Designing a helical minibinder against an Algoriphagus HMA domain-containing protein

The target is an HMA domain-containing protein from Algoriphagus, possibly a single domain of it: MGCDSINSKISKIYPSENLESEVPFIIIPNAGCPGCISSAENLLIKYRGSNCINFYLTRVVSKKKLKIKLGYDVLEYENIVLDSLDILSEVNVSGFYPVIIYPDNSYFEISPDYPNAVNELEGYLEHNCHDIER

The starting binder is a minibinder of 85 residues: SSLLLGKIKLSRRGKRRLIRRIRREIERTWNREARKEKRRFKRETKGAGEKGVIKAVLESIRRLNRIRRELLRTKRRLIREVRNN

Predicted starting complex, target first:
Amino acid sequence: MGCDSINSKISKIYPSENLESEVPFIIIPNAGCPGCISSAENLLIKYRGSNCINFYLTRVVSKKKLKIKLGYDVLEYENIVLDSLDILSEVNVSGFYPVIIYPDNSYFEISPDYPNAVNELEGYLEHNCHDIER
Amino acid sequence: SSLLLGKIKLSRRGKRRLIRRIRREIERTWNREARKEKRRFKRETKGAGEKGVIKAVLESIRRLNRIRRELLRTKRRLIREVRNN
Repeated sequence: MGCDSINSKISKIYPSENLESEVPFIIIPNAGCPGCISSAENLLIKYRGSNCINFYLTRVVSKKKLKIKLGYDVLEYENIVLDSLDILSEVNVSGFYPVIIYPDNSYFEISPDYPNAVNELEGYLEHNCHDIER
Repeated sequence: SSLLLGKIKLSRRGKRRLIRRIRREIERTWNREARKEKRRFKRETKGAGEKGVIKAVLESIRRLNRIRRELLRTKRRLIREVRNN
């Protein structure tokens, strides 16, 4: 009863179809452009727990080192997702640069070739998000 | 688990054990769903061009994020129920 009841409550999880594609994602690789990654990680620290932006951490080798770098509670935030099975290892997405993905599926690298990426994202959040407190 | 908790008063040690079990089952469920998504991703991208792969990646990330949000909400609710026992 107890174990099966817990599994039953968990297995009924389904995404809300009304909330699909409503906020940006940032994909952050474990290694690559150091300044670019630092910029994306600063965004993660600023917006962790927000309902207005999500983060996807990929190619992570060590959860322990990740928690030391980003906080021991980093994986407890609703808006931070770990790519634990390395789904992106077989594709060429966010291999060297972090990537910002907007609700319309447009995407932009955080890279020297697109220096306004972070400023444009923060402008988007200022205009479209009312949950951010501080 | 809330049916069980409503009928049985847990010691402090019993509460800690059940919370650890809840955390473990949430993690197991997340890993299972991530594995299902990886298999779906591989099927959907077999023979696809680069743009098709990128689109599939974005959809996979969105599906996984929705599942994780619900798992964390469920985890927090179940832990709260145990603590309020």

The binder meets the target mainly through its second and third helices. At the center of the site are the target's strand residues F25, I27, Y56 and V81. Around them lie a helix bearing target I6 and I10, a stretch carrying target L85, I87, L88 and V91, and a partly acidic segment from target L75 to I80. All structures here are computed, so every effect on binding is a prediction and not a measurement. Each design is made from, and compared with, the best one so far, which we call the incumbent.

We begin with W30→V, in the binder's second helix, which is predicted to bind more weakly. The tryptophan rests against target V81, whereas the valine variant cannot be placed on the target with confidence. Valine is also hydrophobic but far smaller, so it may simply fail to reach across the gap. W30 stays.

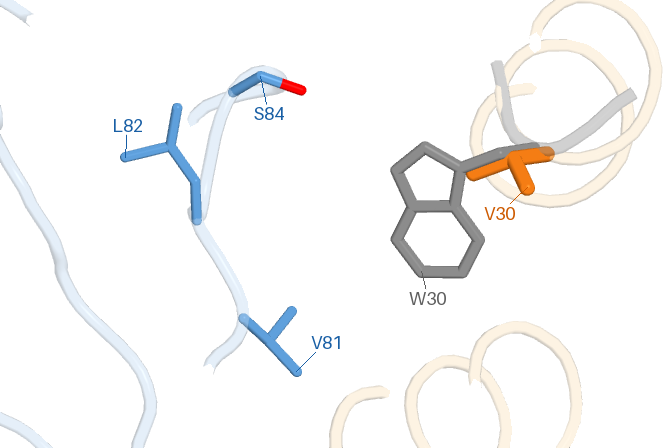
W30→V near target V81, L82 and S84, with the old side chain in gray, the new one in orange and target residues in blue. These views use one predicted model apiece and draw its polar contacts as dashes; the text goes by what most predictions agree on, which may be fewer bonds.

With E25→D, in the same helix, predicted affinity falls. The glutamate lies against target I6, and the aspartate variant has no reliable bound structure. Since the charge is unchanged, the likely cost is the lost methylene group, or aspartate's poorer fit to a helix. The binder keeps E25.

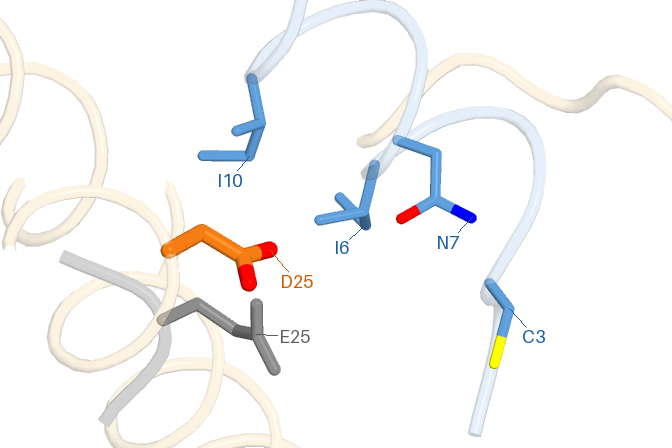
E25→D beside target C3, I6, N7 and I10.

The next design combines R68→K and E70→R in the third helix, and it ranks far better. Like the arginine before it, K68 hydrogen bonds to the backbone of target L75, Y77 and I80 and leans on target V81. E70 only grazes target I13, while R70 packs against it and hydrogen bonds to the backbone of target E17. Elsewhere, binder I22 meets target I6, binder E25 meets target N7, and binder E27 forms a salt bridge with target K63. Because the replacements arrive together, neither can be given the credit. Both pass into the new incumbent.

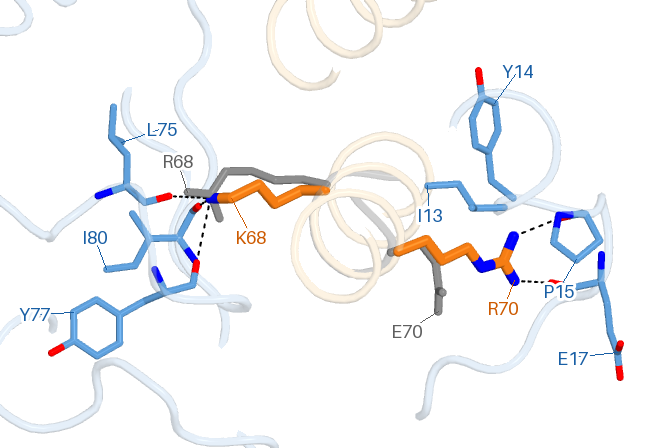
R68→K and E70→R among target I13, E17, L75, Y77 and I80.

At the binder's N-terminus, S1→T is predicted to be neutral. The serine only brushes target K9, and the threonine has no lasting contact, so an extra methyl group probably has little to act on. The incumbent is unchanged.

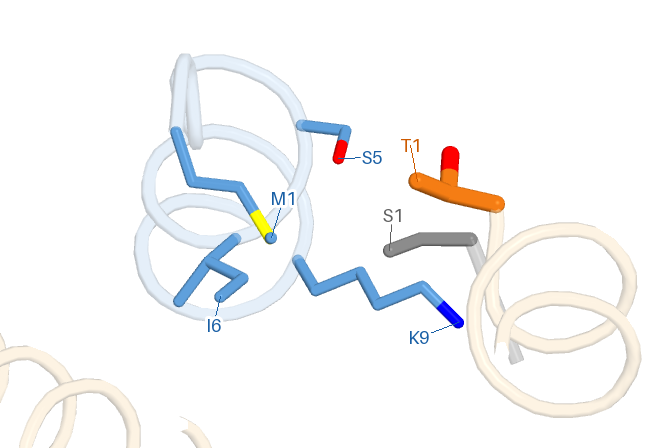
S1→T with target M1, S5, I6 and K9.

K68→I is predicted to be strongly deleterious. The lysine's hydrogen bonds to the backbone of target L75, Y77 and I80 have no counterpart in the variant, whose placement is uncertain. Lysine and arginine both offer a positive, hydrogen-donating tip on a long stalk, which suits backbone carbonyls. Isoleucine has no such group, which plausibly explains the loss. K68 is retained.

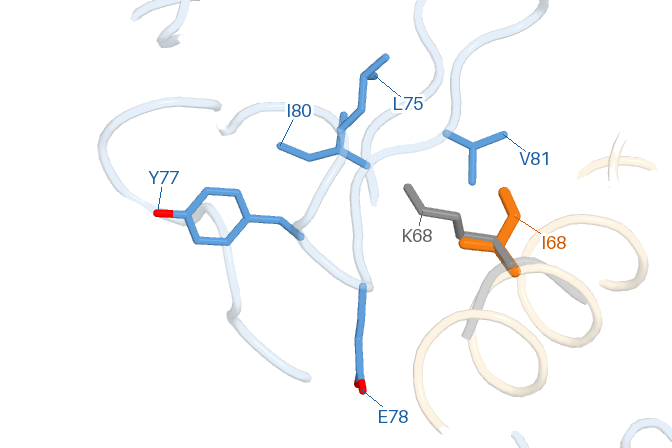
K68→I, with the variant overlaid on the earlier design's pose, near target L75, Y77, I80 and V81.

Back in the second helix, W30→K ranks far worse. The tryptophan's packing on target V81 disappears, and the lysine finds no steady partner. Binder E25, E27 and E37 also lose contacts, and a few gains along the third helix do not compensate. Taken with the valine result, this suggests that the position needs a broad nonpolar surface, which neither a small hydrophobe nor a slender charged chain supplies. The tryptophan remains.

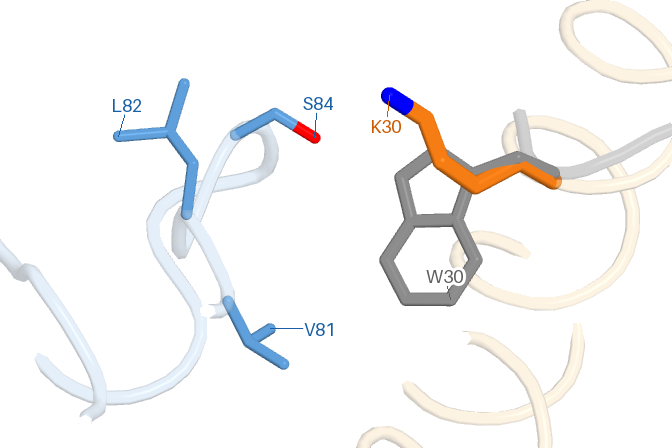
W30→K opposite target V81, L82 and S84.

Predicted affinity falls sharply with L72→R, in the third helix. The leucine lies across target E76, Y77 and E78, and the arginine variant yields no trustworthy pose. Nearby glutamates might seem to invite a positive charge, but the result suggests that compact nonpolar packing matters more at this spot. L72 is kept.

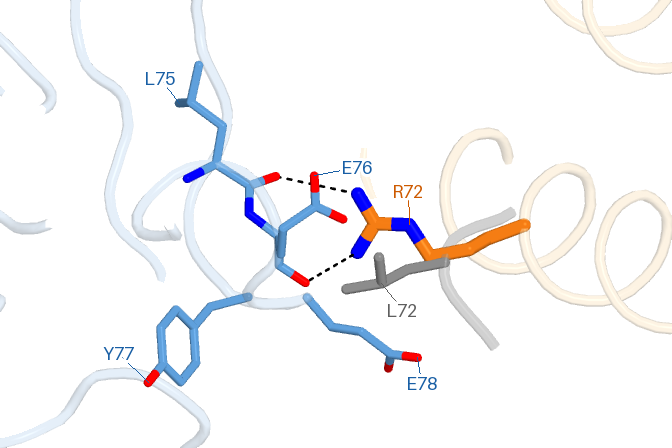
L72→R alongside target L75, E76, Y77 and E78.

Earlier in that helix, V57→F is predicted to bind more weakly. The valine touches target L88 and V93. The phenylalanine keeps L88 and trades V93 for target I27 and I87, but binder E25, E37 and L64 lose their packing on target N7, I87 and Y56, respectively. The ring may be too bulky, gaining local contact while disturbing the fit around it. V57 stays in place.

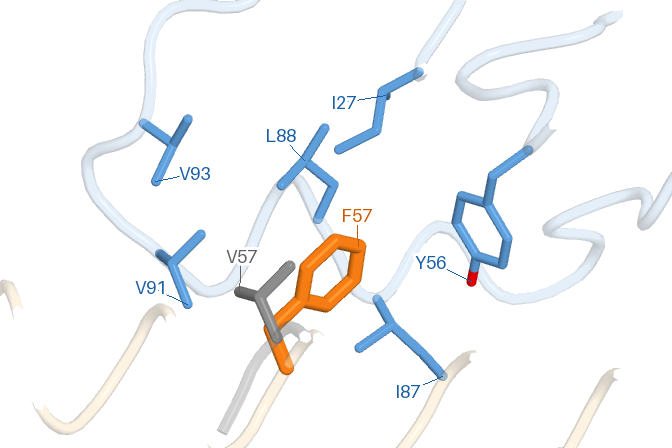
V57→F among target I27, I87, L88 and V93.

N65→Q, also in the third helix, is predicted to bind more tightly. The asparagine packs on target F25 and hydrogen bonds to the backbone of target E78. Glutamine preserves both interactions and also reaches target N54 and V81, while binder K68 picks up packing on target I80. The extra methylene appears to fill space without sacrificing the amide's hydrogen bond. This design becomes the incumbent.

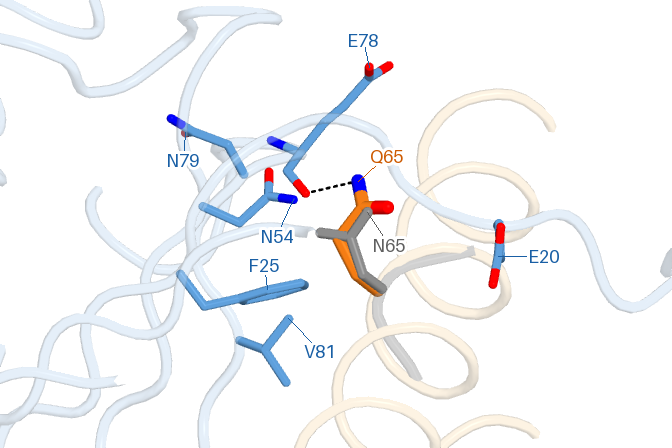
N65→Q with target F25, N54, E78 and V81.

One helical turn away, I61→L ranks better. Both side chains sit against target F25, I27 and Y56, so the contacts alone do not explain the gain. Leucine branches farther from the backbone and generally favors helices more than isoleucine does, and either property could help. L61 is carried forward.

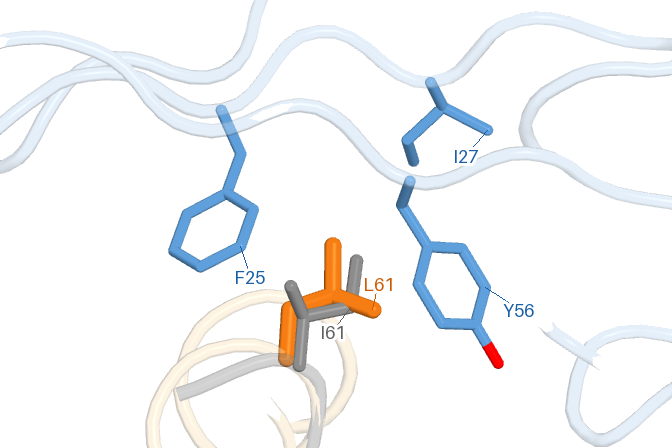
I61→L against target F25, I27 and Y56.

R70→N leaves predicted affinity about the same. In this incumbent the arginine only skims target I13, Y14 and S16, and the asparagine skims Y14 alone. Arginine therefore seems dispensable here, although this does not tell us whether removing the original glutamate mattered. The incumbent keeps R70.

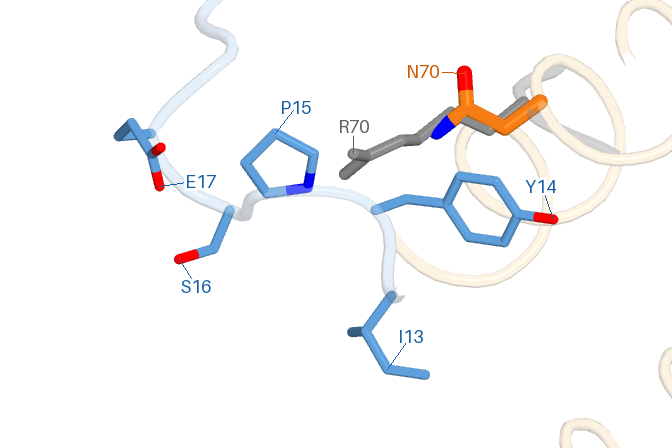
R70→N next to target I13, Y14 and S16.

In the second helix, I26→M is predicted to be neutral. The isoleucine packs on target I10, while the methionine holds no consistent contact. That packing apparently contributes little by itself, perhaps because binder T29 also covers target I10. The replacement is not adopted.

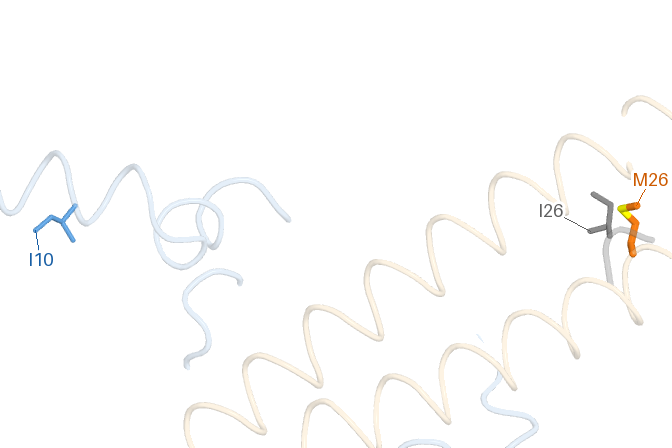
I26→M near target I10.

The nearby replacement T29→Y ranks about level with the incumbent. Tyrosine keeps the threonine's contact with target I10 and adds a hydrogen bond to the backbone of target I13. Binder E25 and R70 also gain packing, on target I6 and I13. One possible reason these additions bring no benefit is that an exposed hydrogen bond largely replaces one already made with water. T29 remains.

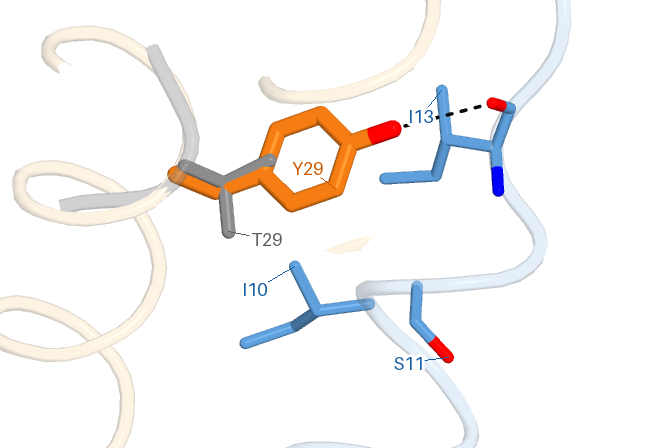
T29→Y with target I10, S11 and I13.

Reversing a charge in the same helix, E27→K makes no appreciable difference to predicted affinity. By now the glutamate is only marginally in contact with target K63, and the lysine has no stable partner. Binder R76 gains a salt bridge with target E76 elsewhere. The earlier pairing with target K63 thus looks inessential, and the incumbent stands.

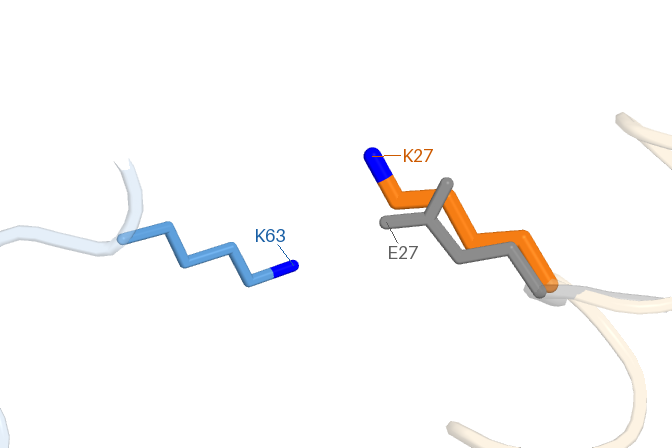
E27→K across from target K63.

V53→I, in the third helix, is predicted to be neutral. Either side chain packs on target V91, so the added carbon seems to be tolerated without finding anything new to touch. V53 is retained.

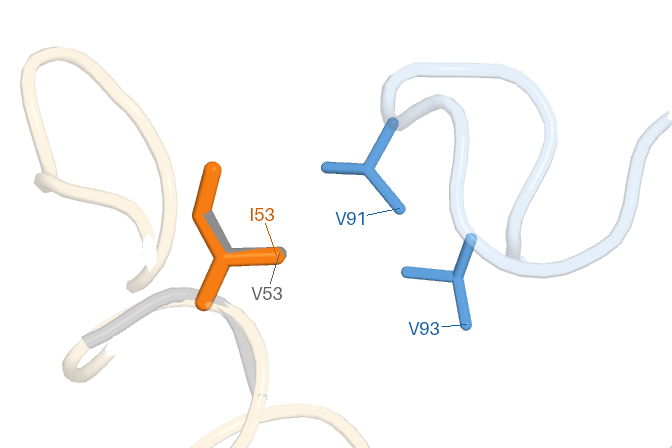
V53→I beside target V91 and V93.

Together, L58→Y and R73→K in the third helix rank about the same as the incumbent. The leucine packs on target F25, I101 and P103. Tyrosine keeps these, adds target Y102 and hydrogen bonds to the backbone of target V23. Meanwhile R73's packing and salt bridge with target E78 dwindle to a glancing contact for lysine. Target E22 gains a salt bridge with binder R62 but also comes close to the like-charged binder E59. Gains and losses may cancel, or both replacements may matter little. Neither is kept.

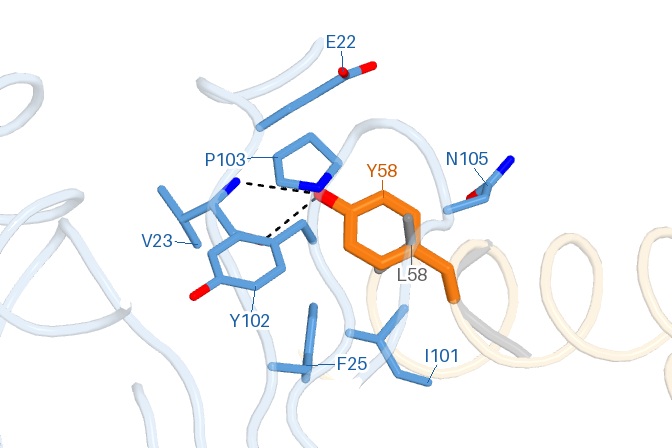
L58→Y among target V23, F25, I101, Y102 and P103.

The best design overall carries I61→L, N65→Q, R68→K and E70→R. It ranks far better than the start, and its interface is predicted with confidence: SSLLLGKIKLSRRGKRRLIRRIRREIERTWNREARKEKRRFKRETKGAGEKGVIKAVLESLRRLQRIKRRLLRTKRRLIREVRNN

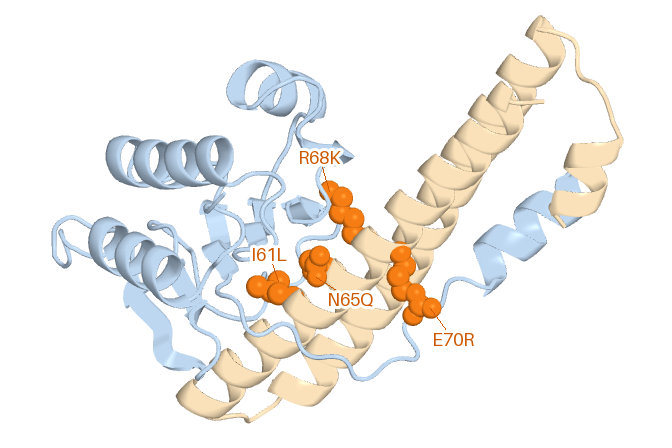
The whole final complex, with the target in pale blue, the binder in pale orange and the side chains that differ from the start as orange spheres.

For this target, the predictions favor a closely fitted face on the binder's third helix. That means a small hydrophobe at 57 against target L88, leucine at 61 on target F25, I27 and Y56, and glutamine at 65 reaching target N54, V81 and the backbone of E78. It also means a long, positive hydrogen bond donor at 68 for the backbone of target L75, Y77 and I80, and leucine at 72 across target E76 to E78. On the second helix, they favor tryptophan at 30 over target V81 and glutamate at 25 beside target N7 and I10.

Binder positions 1, 26, 27, 29, 53 and 70 tolerate the replacements tried, and extra contacts at the rim bring no predicted gain by themselves. The predictions argue against shortening the side chain at 25, putting a small or charged residue at 30, crowding 57 with a ring, removing the donor at 68, and placing arginine at 72 merely because acidic residues lie nearby.